Target: a bacterial PPC domain-containing protein, or one domain of it.

Target sequence: MIAVLPAFLLLAAANGAPAPAPAAPAAAVTAADLDYRKDGTGYLLVLHRGQPVVASLNAIIEKERIPGALISGIGAVEKAEVAYYDLNAKRYRTTVFEPSMEVLSLSGNLGTLDGKPIVHPHVVLGGPDFNAHGGHLREATVSLILEIFIIPTAEPITRELSKDFPELRTMKPLRPGS

Starting minibinder: MSKEKKYILQLTGTLNGITFKTSQDVYPDDTDEEIKQFIRDMAKFLNGGKPVSDEIVEKLFEAFIKERDAQ

Computed backbone of the complex, before any changes:
Amino acid sequence: MIAVLPAFLLLAAANGAPAPAPAAPAAAVTAADLDYRKDGTGYLLVLHRGQPVVASLNAIIEKERIPGALISGIGAVEKAEVAYYDLNAKRYRTTVFEPSMEVLSLSGNLGTLDGKPIVHPHVVLGGPDFNAHGGHLREATVSLILEIFIIPTAEPITRELSKDFPELRTMKPLRPGS
Amino acid sequence: MSKEKKYILQLTGTLNGITFKTSQDVYPDDTDEEIKQFIRDMAKFLNGGKPVSDEIVEKLFEAFIKERDAQ
């Protein structure tokens, strides 16, 4: 049997030329437009079709002044931009999954860098072939619904630039003021 | 002068109804073999986890260099 390879489309771009864009900056998100509530010390959040995942999390972190948290979620997204850190190249490689995919796992943490929130989420996505794909989530658009719990930590989570791995921000577990 | 020049190597493919657009930053000081290794890894992903032939890697590499040098 002769295997037929998928067609590949190559594109190359340089600084100052229109690249295939990195994910456009997400439209500004206002927490007032988000469907969420406080539940005990945590939050229940439902994102609806068309809403950006990471930008929406940032909006809630800012509005509620969340100093640190774990997140967990399930749902469905499209245009998911996912990154993988190549240890040999010491840089990220990204992939965009265009169609609607099941969010089998959205897992991560929230922290602060220079007084601003940073979301560090990873995903596992299920496709129409029931295969799993995943990595570090840079952004995605909700295609059906995405249900997220936000579980704050008792102390803030902070991050620092890694001296060993360029582009990587690492969580710093030291207590504030230590 | 004010920022480093870089290029974006992008491959796009469709497999089983899923469209993939995978991208890798490439710098002027990356070697030909480093760029070919990016292409091998990216093409393997787009090929359902199966490596592609060295001939395909060379063709993709030459196309990338042609586009890079035209900029």

All structures and changes in binding described here were computed, not measured in the lab.

## Mutant 1

Grafting Gln24Ile and Asp30Glu onto the starting binder loosened its predicted grip on the target. Binder Gln24, in the second strand, had hydrogen-bonded to target Arg93 and the backbone of Tyr92; isoleucine only rested against Arg91. Binder Glu30 kept the salt bridge to target Arg91, so the lost hydrogen bonds were the likelier cost.

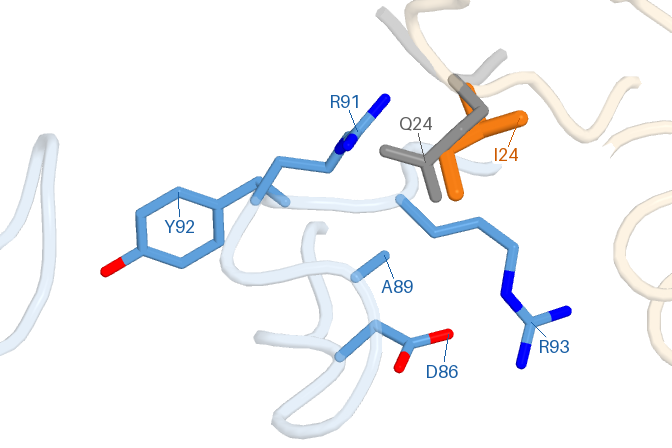
Gln24Ile near target Arg91, Tyr92 and Arg93, with the old side chain gray, the new one orange and the target's residues blue. Each close-up shows one of several predicted models, with close polar atoms joined by dashes; the text follows the consensus of the predictions, so the two can differ.

## Mutant 2

With Lys21Gln and Asn47Tyr, predicted affinity held steady. Binder position 21 lost its salt bridge to target Glu98 but kept its backbone pairing with Val96, while the new tyrosine only grazed target Pro6. The pose shifted, and fresh contacts with target Leu9 and Leu10 may have compensated. The starting binder remained the current lead.

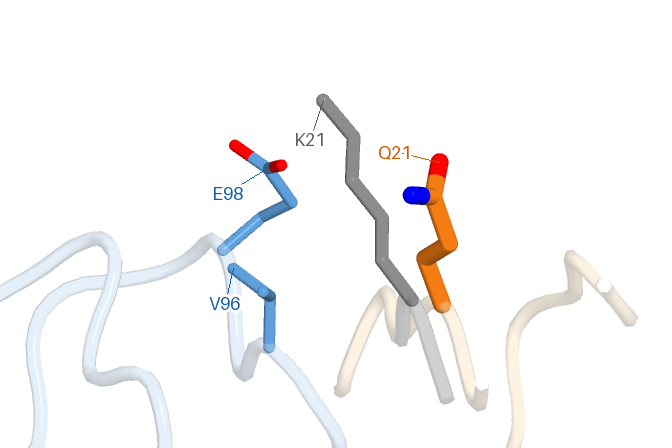
Lys21Gln beside target Val96 and Glu98.

## Mutant 3

Thr22Gly and Leu60His strongly disfavored binding in the prediction, leaving no reliable pose. Binder Thr22 had hydrogen-bonded to target Thr95 and the backbone of Thr94. Glycine has no side chain and tends to destabilize strands, while histidine put a polar ring into the second helix, near target Phe8. Either could have been responsible.

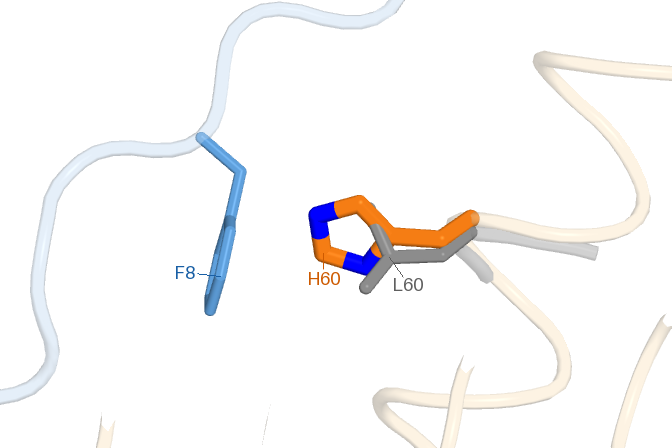
Leu60His near target Phe8.

## Mutant 4

Lys5His and Ile18Leu were flagged for a predicted affinity loss, and the complex could not be modelled with confidence. Binder Lys5 had no consistent target contact, whereas Ile18 had sat in a loop against target Pro99 and Pro128. Leucine's different branching may have fitted less well, though it was not tested alone.

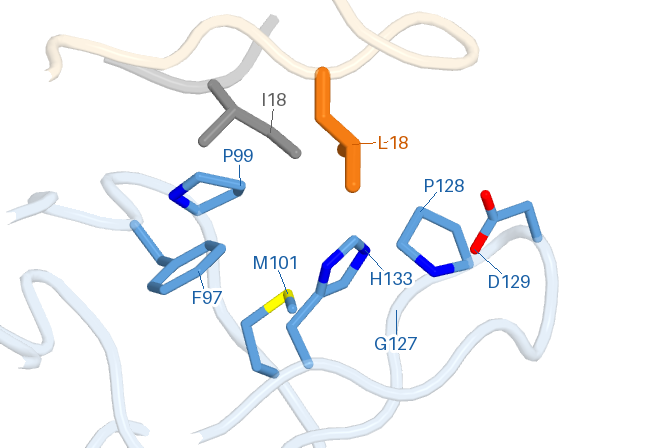
Ile18Leu among target Phe97, Pro99, Pro128 and His133.

## Mutant 5

Adding Leu9Ile, Asp25Gly and Phe45Tyr to the current lead weakened its modelled hold. Binder Phe45, in the first helix, had leaned on target Thr95 and Phe97, which the more polar tyrosine only brushed. Binder Gly25 kept the backbone hydrogen bond to target Arg91, and position 9 lost only marginal contact. Binder Gln24 also lost its hydrogen bonds, and new contacts with target Glu167 apparently did not make up the difference.

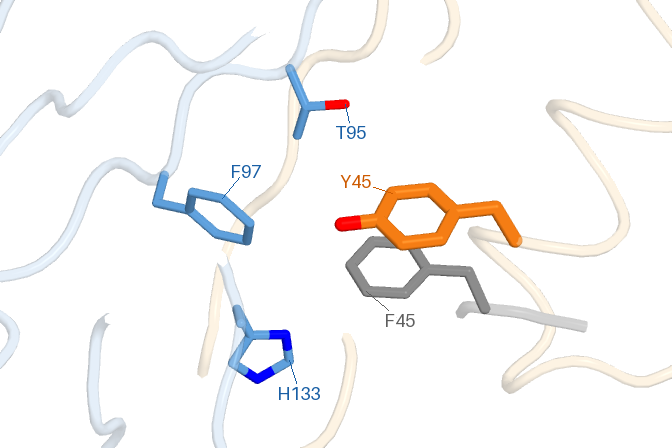
Phe45Tyr beside target Thr95, Phe97 and His133.

## Mutant 6

When the binder carried Lys3Glu and Thr14Asp, its predicted affinity rose. Neither new loop residue touched the target consistently, although Thr14 had lain just within reach of target Pro6 and Ala7. Binder Phe38 gained contact with target Arg91, but the contacts offered little explanation. This mutant became the current lead.

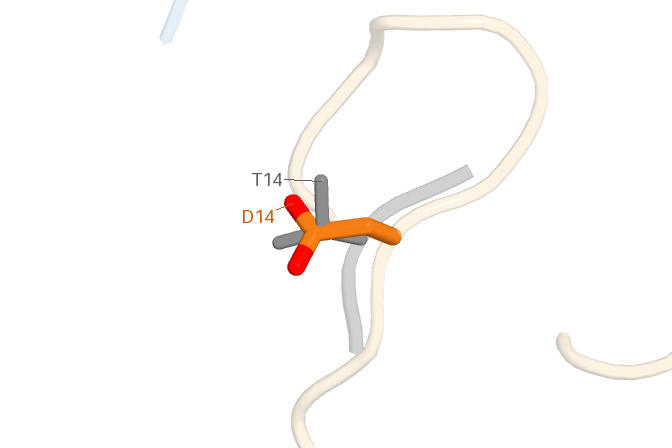
Thr14Asp, with no target residue close enough to be drawn.

## Mutant 7

Ile8Pro and Phe20Pro within the binding region were predicted to disfavor binding heavily, and no dependable pose emerged. Binder Ile8, in the first strand, had paired with the backbone of target Ala13, and Phe20 had covered target Thr95, Phe97 and His133. Proline lacks both a backbone NH and an aromatic ring, so both contacts were plausibly disrupted.

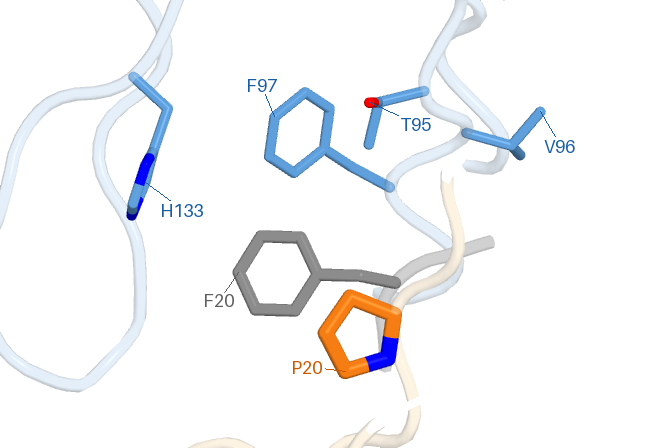
Phe20Pro near target Thr95, Phe97 and His133, with the mutant laid onto the earlier pose.

## Mutant 8

Ile8Pro, Phe20Pro and Gln24Ile were flagged for a large predicted affinity gain. In a shifted pose, binder Pro8 met target Ala7, Pro20 met Phe97, and Ile24 traded glutamine's hydrogen bonds for packing against Arg91. Binder Ile18 reached target Phe97 and His133, while Thr19 let go of Glu98. The binder's first strand now paired with target Ala3 and Leu5.

Only Gln24Ile separated this from mutant 7, so it was decisive alongside the prolines, despite featuring in the setback of mutant 1. Its value apparently depended on the surrounding sequence. All three substitutions were carried forward in the current lead.

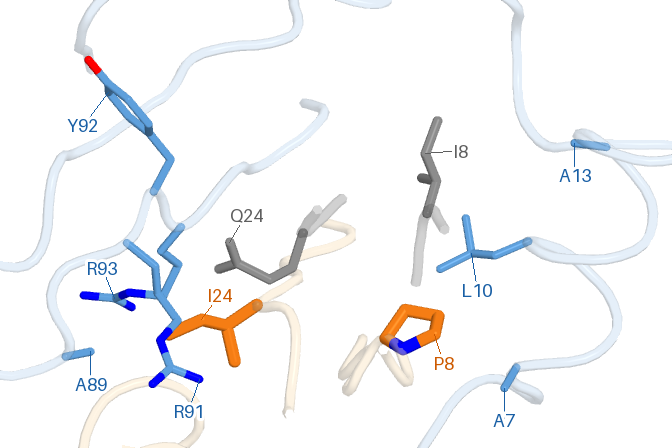
Gln24Ile and Ile8Pro with target Ala7, Leu10, Ala13, Arg91 and Arg93.

## Mutant 9

Grafting Phe38Met and Phe45Tyr onto the current lead loosened its computed grip. Binder Met38 barely reached target Ala89 and Arg91, where the ring had packed. Binder Tyr45 hydrogen-bonded to target His133 but gave up close contact with Thr95 and Phe97. Nonpolar rings seemed to suit this helix face better.

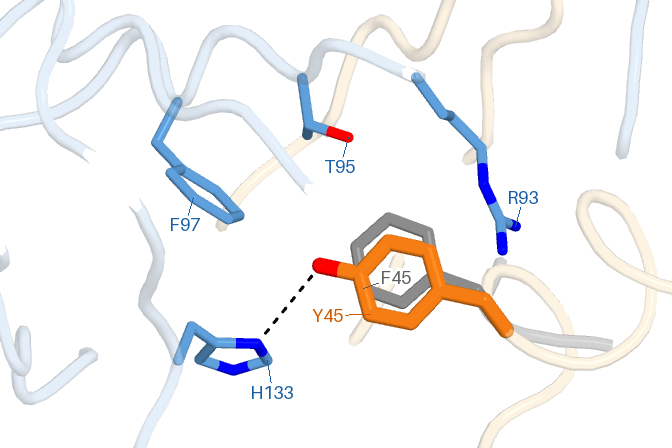
Phe45Tyr near target Arg93, Thr95, Phe97 and His133.

## Mutant 10

With Leu60Ile and Glu67Leu, affinity was expected to stay about the same. The pose changed: binder position 60 left target Ile2, Ala3 and Val4 for faint contact with Phe8 and Leu10, and position 67 moved from target Pro6 to Ala13. The second helix seemed able to accommodate different nonpolar parts of the target's N-terminal segment. Neither substitution was kept.

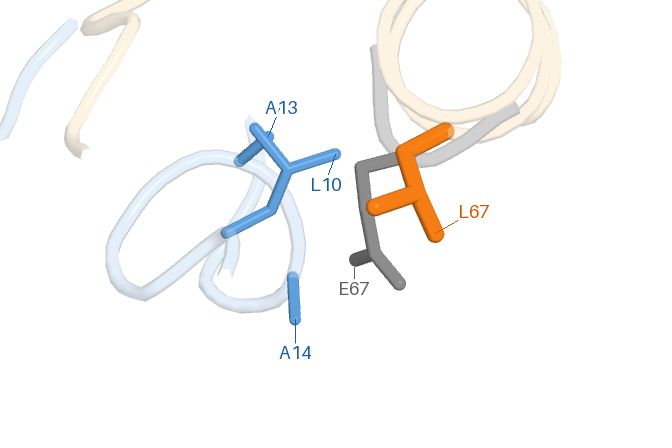
Glu67Leu near target Leu10, Ala13 and Ala14, with the old binder laid onto the new pose.

## Mutant 11

Ile24Val, Val26Lys and Leu60Phe sharply disfavored modelled binding, and the binder could not be placed reliably. Valine shortened the side chain lying against target Arg91, and lysine brought a like charge near that arginine. Phenylalanine may also have crowded target Ile2, Ala3 and Val4. Their effects could not be separated.

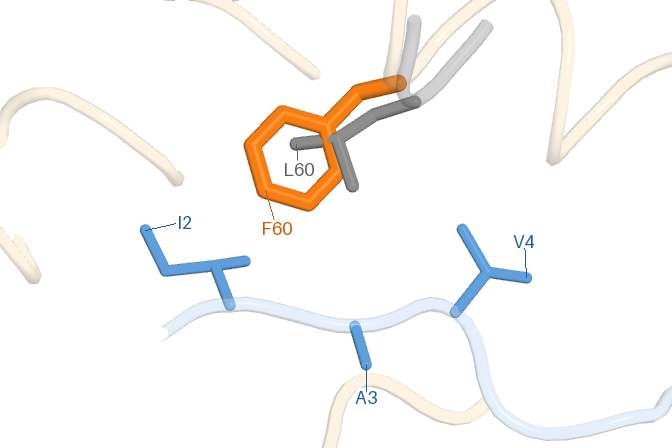
Leu60Phe beside target Ile2, Ala3 and Val4, with the mutant laid onto the earlier pose.

## Mutant 12

Ile18Tyr, Ser23Leu and Leu60Val were flagged for a large predicted affinity loss. Binder Tyr18 reached target Met101 and Gly127 and hydrogen-bonded to Asp129, while Leu23 kept the backbone pairing with target Thr94. However, the pose shifted, and the smaller binder Val60 met target Leu10 instead of Ile2, Ala3 and Val4. Binder Thr22 and Phe38 also lost packing, on target Thr95 and Arg91 respectively, which may have outweighed the gains.

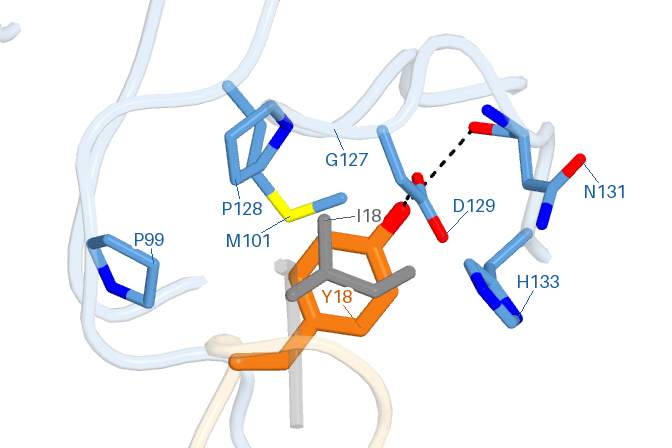
Ile18Tyr among target Met101, Gly127, Pro128, Asp129 and His133.

## Mutant 13

Introducing Gly13Met and Met42Gln greatly weakened the current lead's predicted hold. Binder Met13, in the first strand, only grazed target Ile2, much as glycine had. Binder Met42 had lain against target Arg93, which the polar glutamine scarcely reached. Binder Asn16 also lost target Asp129, and Ile18 lost His133, suggesting a disturbed loop.

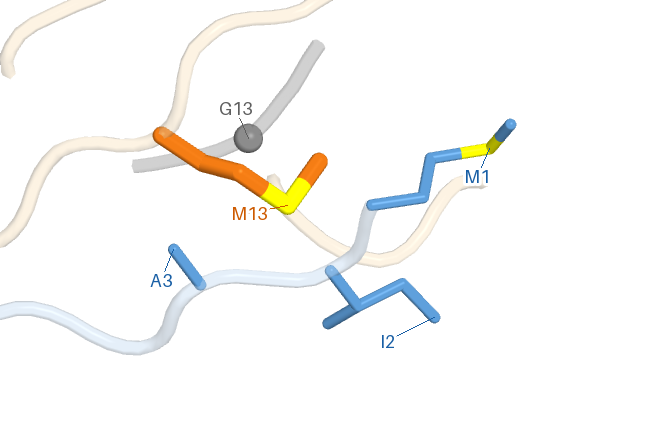
Gly13Met near target Met1, Ile2 and Ala3.

## Mutant 14

With Asn16Phe and Lys21Arg in the binder, computed affinity fell steeply and the pose became uncertain. Phenylalanine could not reproduce the side-chain hydrogen bonding available to binder Asn16, which had bonded to target Asp129. Arginine preserved the charge facing target Glu98, but may have fitted poorly where lysine had packed against Leu5.

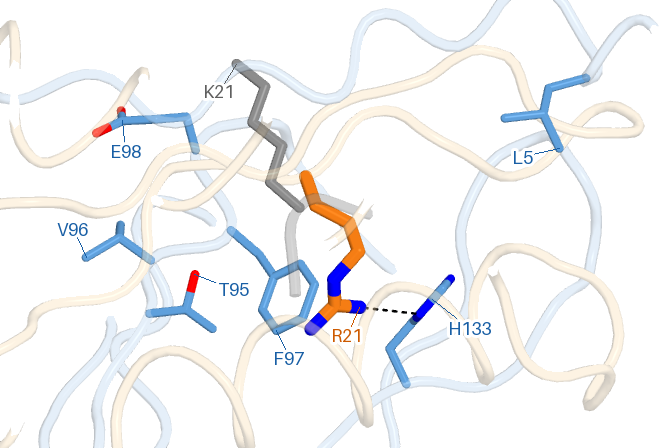
Lys21Arg near target Leu5, Val96 and Glu98.

## Mutant 15

Pro8Leu and Ile18Tyr had a neutral influence on predicted binding and were not retained. In a shifted pose, binder Leu8 left target Ala7 and skimmed Leu11, Ala12 and Ala13. Binder Tyr18 paired with the backbone of target Glu98 and hydrogen-bonded to Asp129, which binder Asn16 released. Tyrosine was therefore tolerable here, pointing toward the other substitutions in mutant 12.

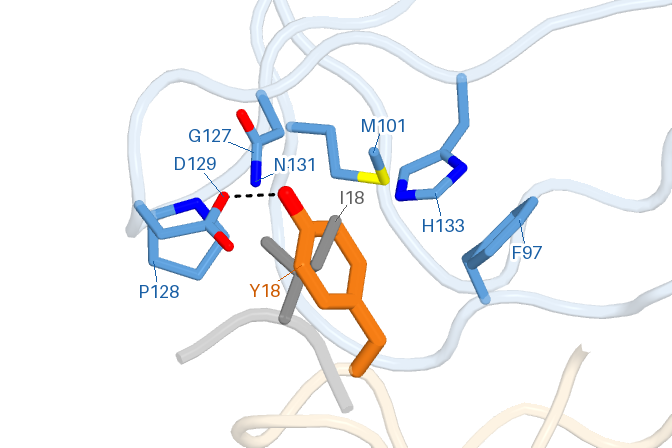
Ile18Tyr among target Phe97, Met101, Pro128, Asp129 and His133.

## Mutant 16

Ile18Met, Lys21Thr and Val26Asp were flagged for a severe predicted affinity loss, with no trustworthy pose. Flexible methionine replaced the branched side chain nestled among target Phe97, Pro99, Pro128 and His133. Threonine removed the charge facing target Glu98, and aspartate, near target Arg91, was a poor strand former. Any of these might have contributed.

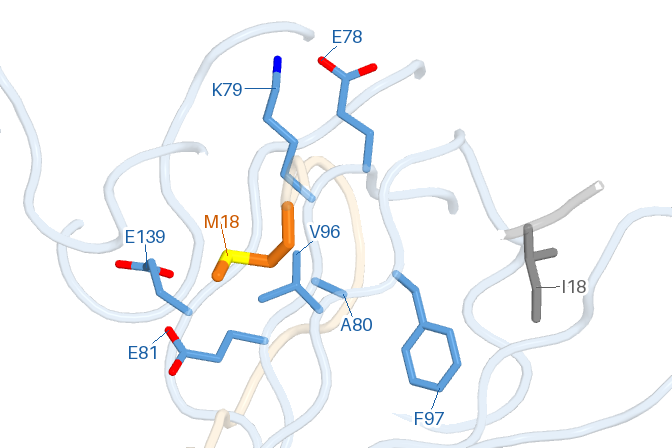
Ile18Met with target residues including Val96 and Phe97, with the mutant laid onto the earlier pose.

## Mutant 17

Grafting Leu11Arg, Ile18Phe and Glu67Ile onto the current lead greatly loosened its modelled grip, and no convincing complex formed. Binder Leu11 had packed against target Val4, and Glu67 against Pro6. Since position 18 had accepted a ring and position 67 a nonpolar side chain, the charge introduced beside target Val4 was the main suspect.

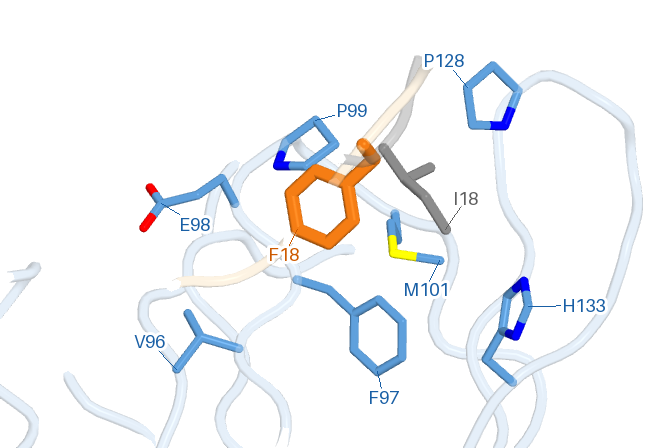
Ile18Phe near target Phe97, Pro99, Pro128 and His133, with the mutant laid onto the earlier pose.

## Mutant 18

When the binder carried Pro8Ile and Ser23Pro, its expected affinity dropped sharply, with the pose left in doubt. Isoleucine restored the original residue where binder Pro8 had touched target Ala7. Binder Ser23 had paired with the backbone of target Thr94, and proline, unable to donate a hydrogen bond, probably broke that pairing.

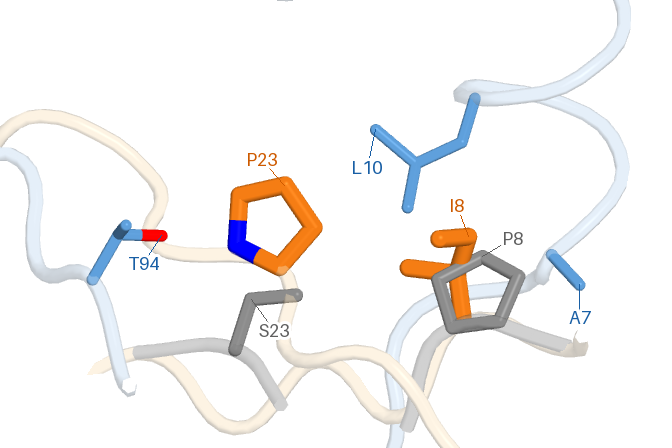
Pro8Ile and Ser23Pro near target Ala7, Leu10 and Thr94, with the mutant laid onto the earlier pose.

## Final design and target preferences

Mutant 8 was the best overall, combining Lys3Glu, Ile8Pro, Thr14Asp, Phe20Pro and Gln24Ile. Its interface was modelled with confidence, and it was predicted to bind far better than the starting binder.

Final sequence: MSEEKKYPLQLTGDLNGITPKTSIDVYPDDTDEEIKQFIRDMAKFLNGGKPVSDEIVEKLFEAFIKERDAQ

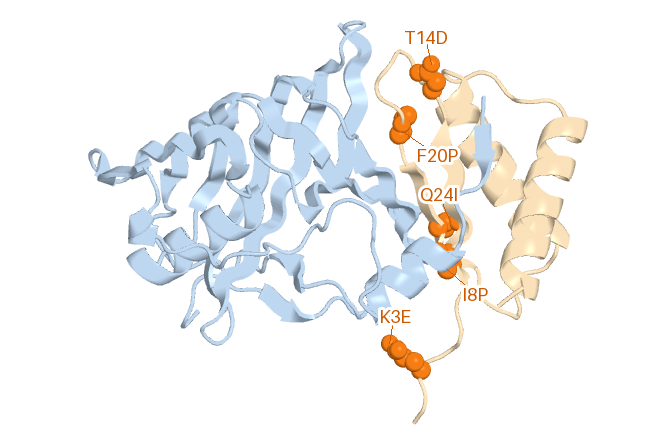
The final complex, with the target pale blue, the binder pale orange and side chains that differ from the start as orange spheres.

The predictions favored an intact second binder strand, with Lys21 and Ser23 paired to the backbones of target Val96 and Thr94, and Thr22 hydrogen-bonded to Thr95. Target Arg91 was best served by binder Ile24 (in combination with Pro8 and Pro20), the rings of Tyr27 and Phe38, and an acid at position 30. Around target Phe97, the preferred binder residues were nonpolar: Ile18, Pro20 and Phe45, with Met42 against neighboring Arg93. Binder Asn16 supplied a polar partner for target Asp129, while Leu11, Leu46 and Leu60 covered the target's hydrophobic N-terminus.

The predictions argued against glycine at binder position 22, proline at 23, positive charge at 11 or 26, tyrosine at 45 and glutamine at 42. These all came with other substitutions, so each warning remained an inference.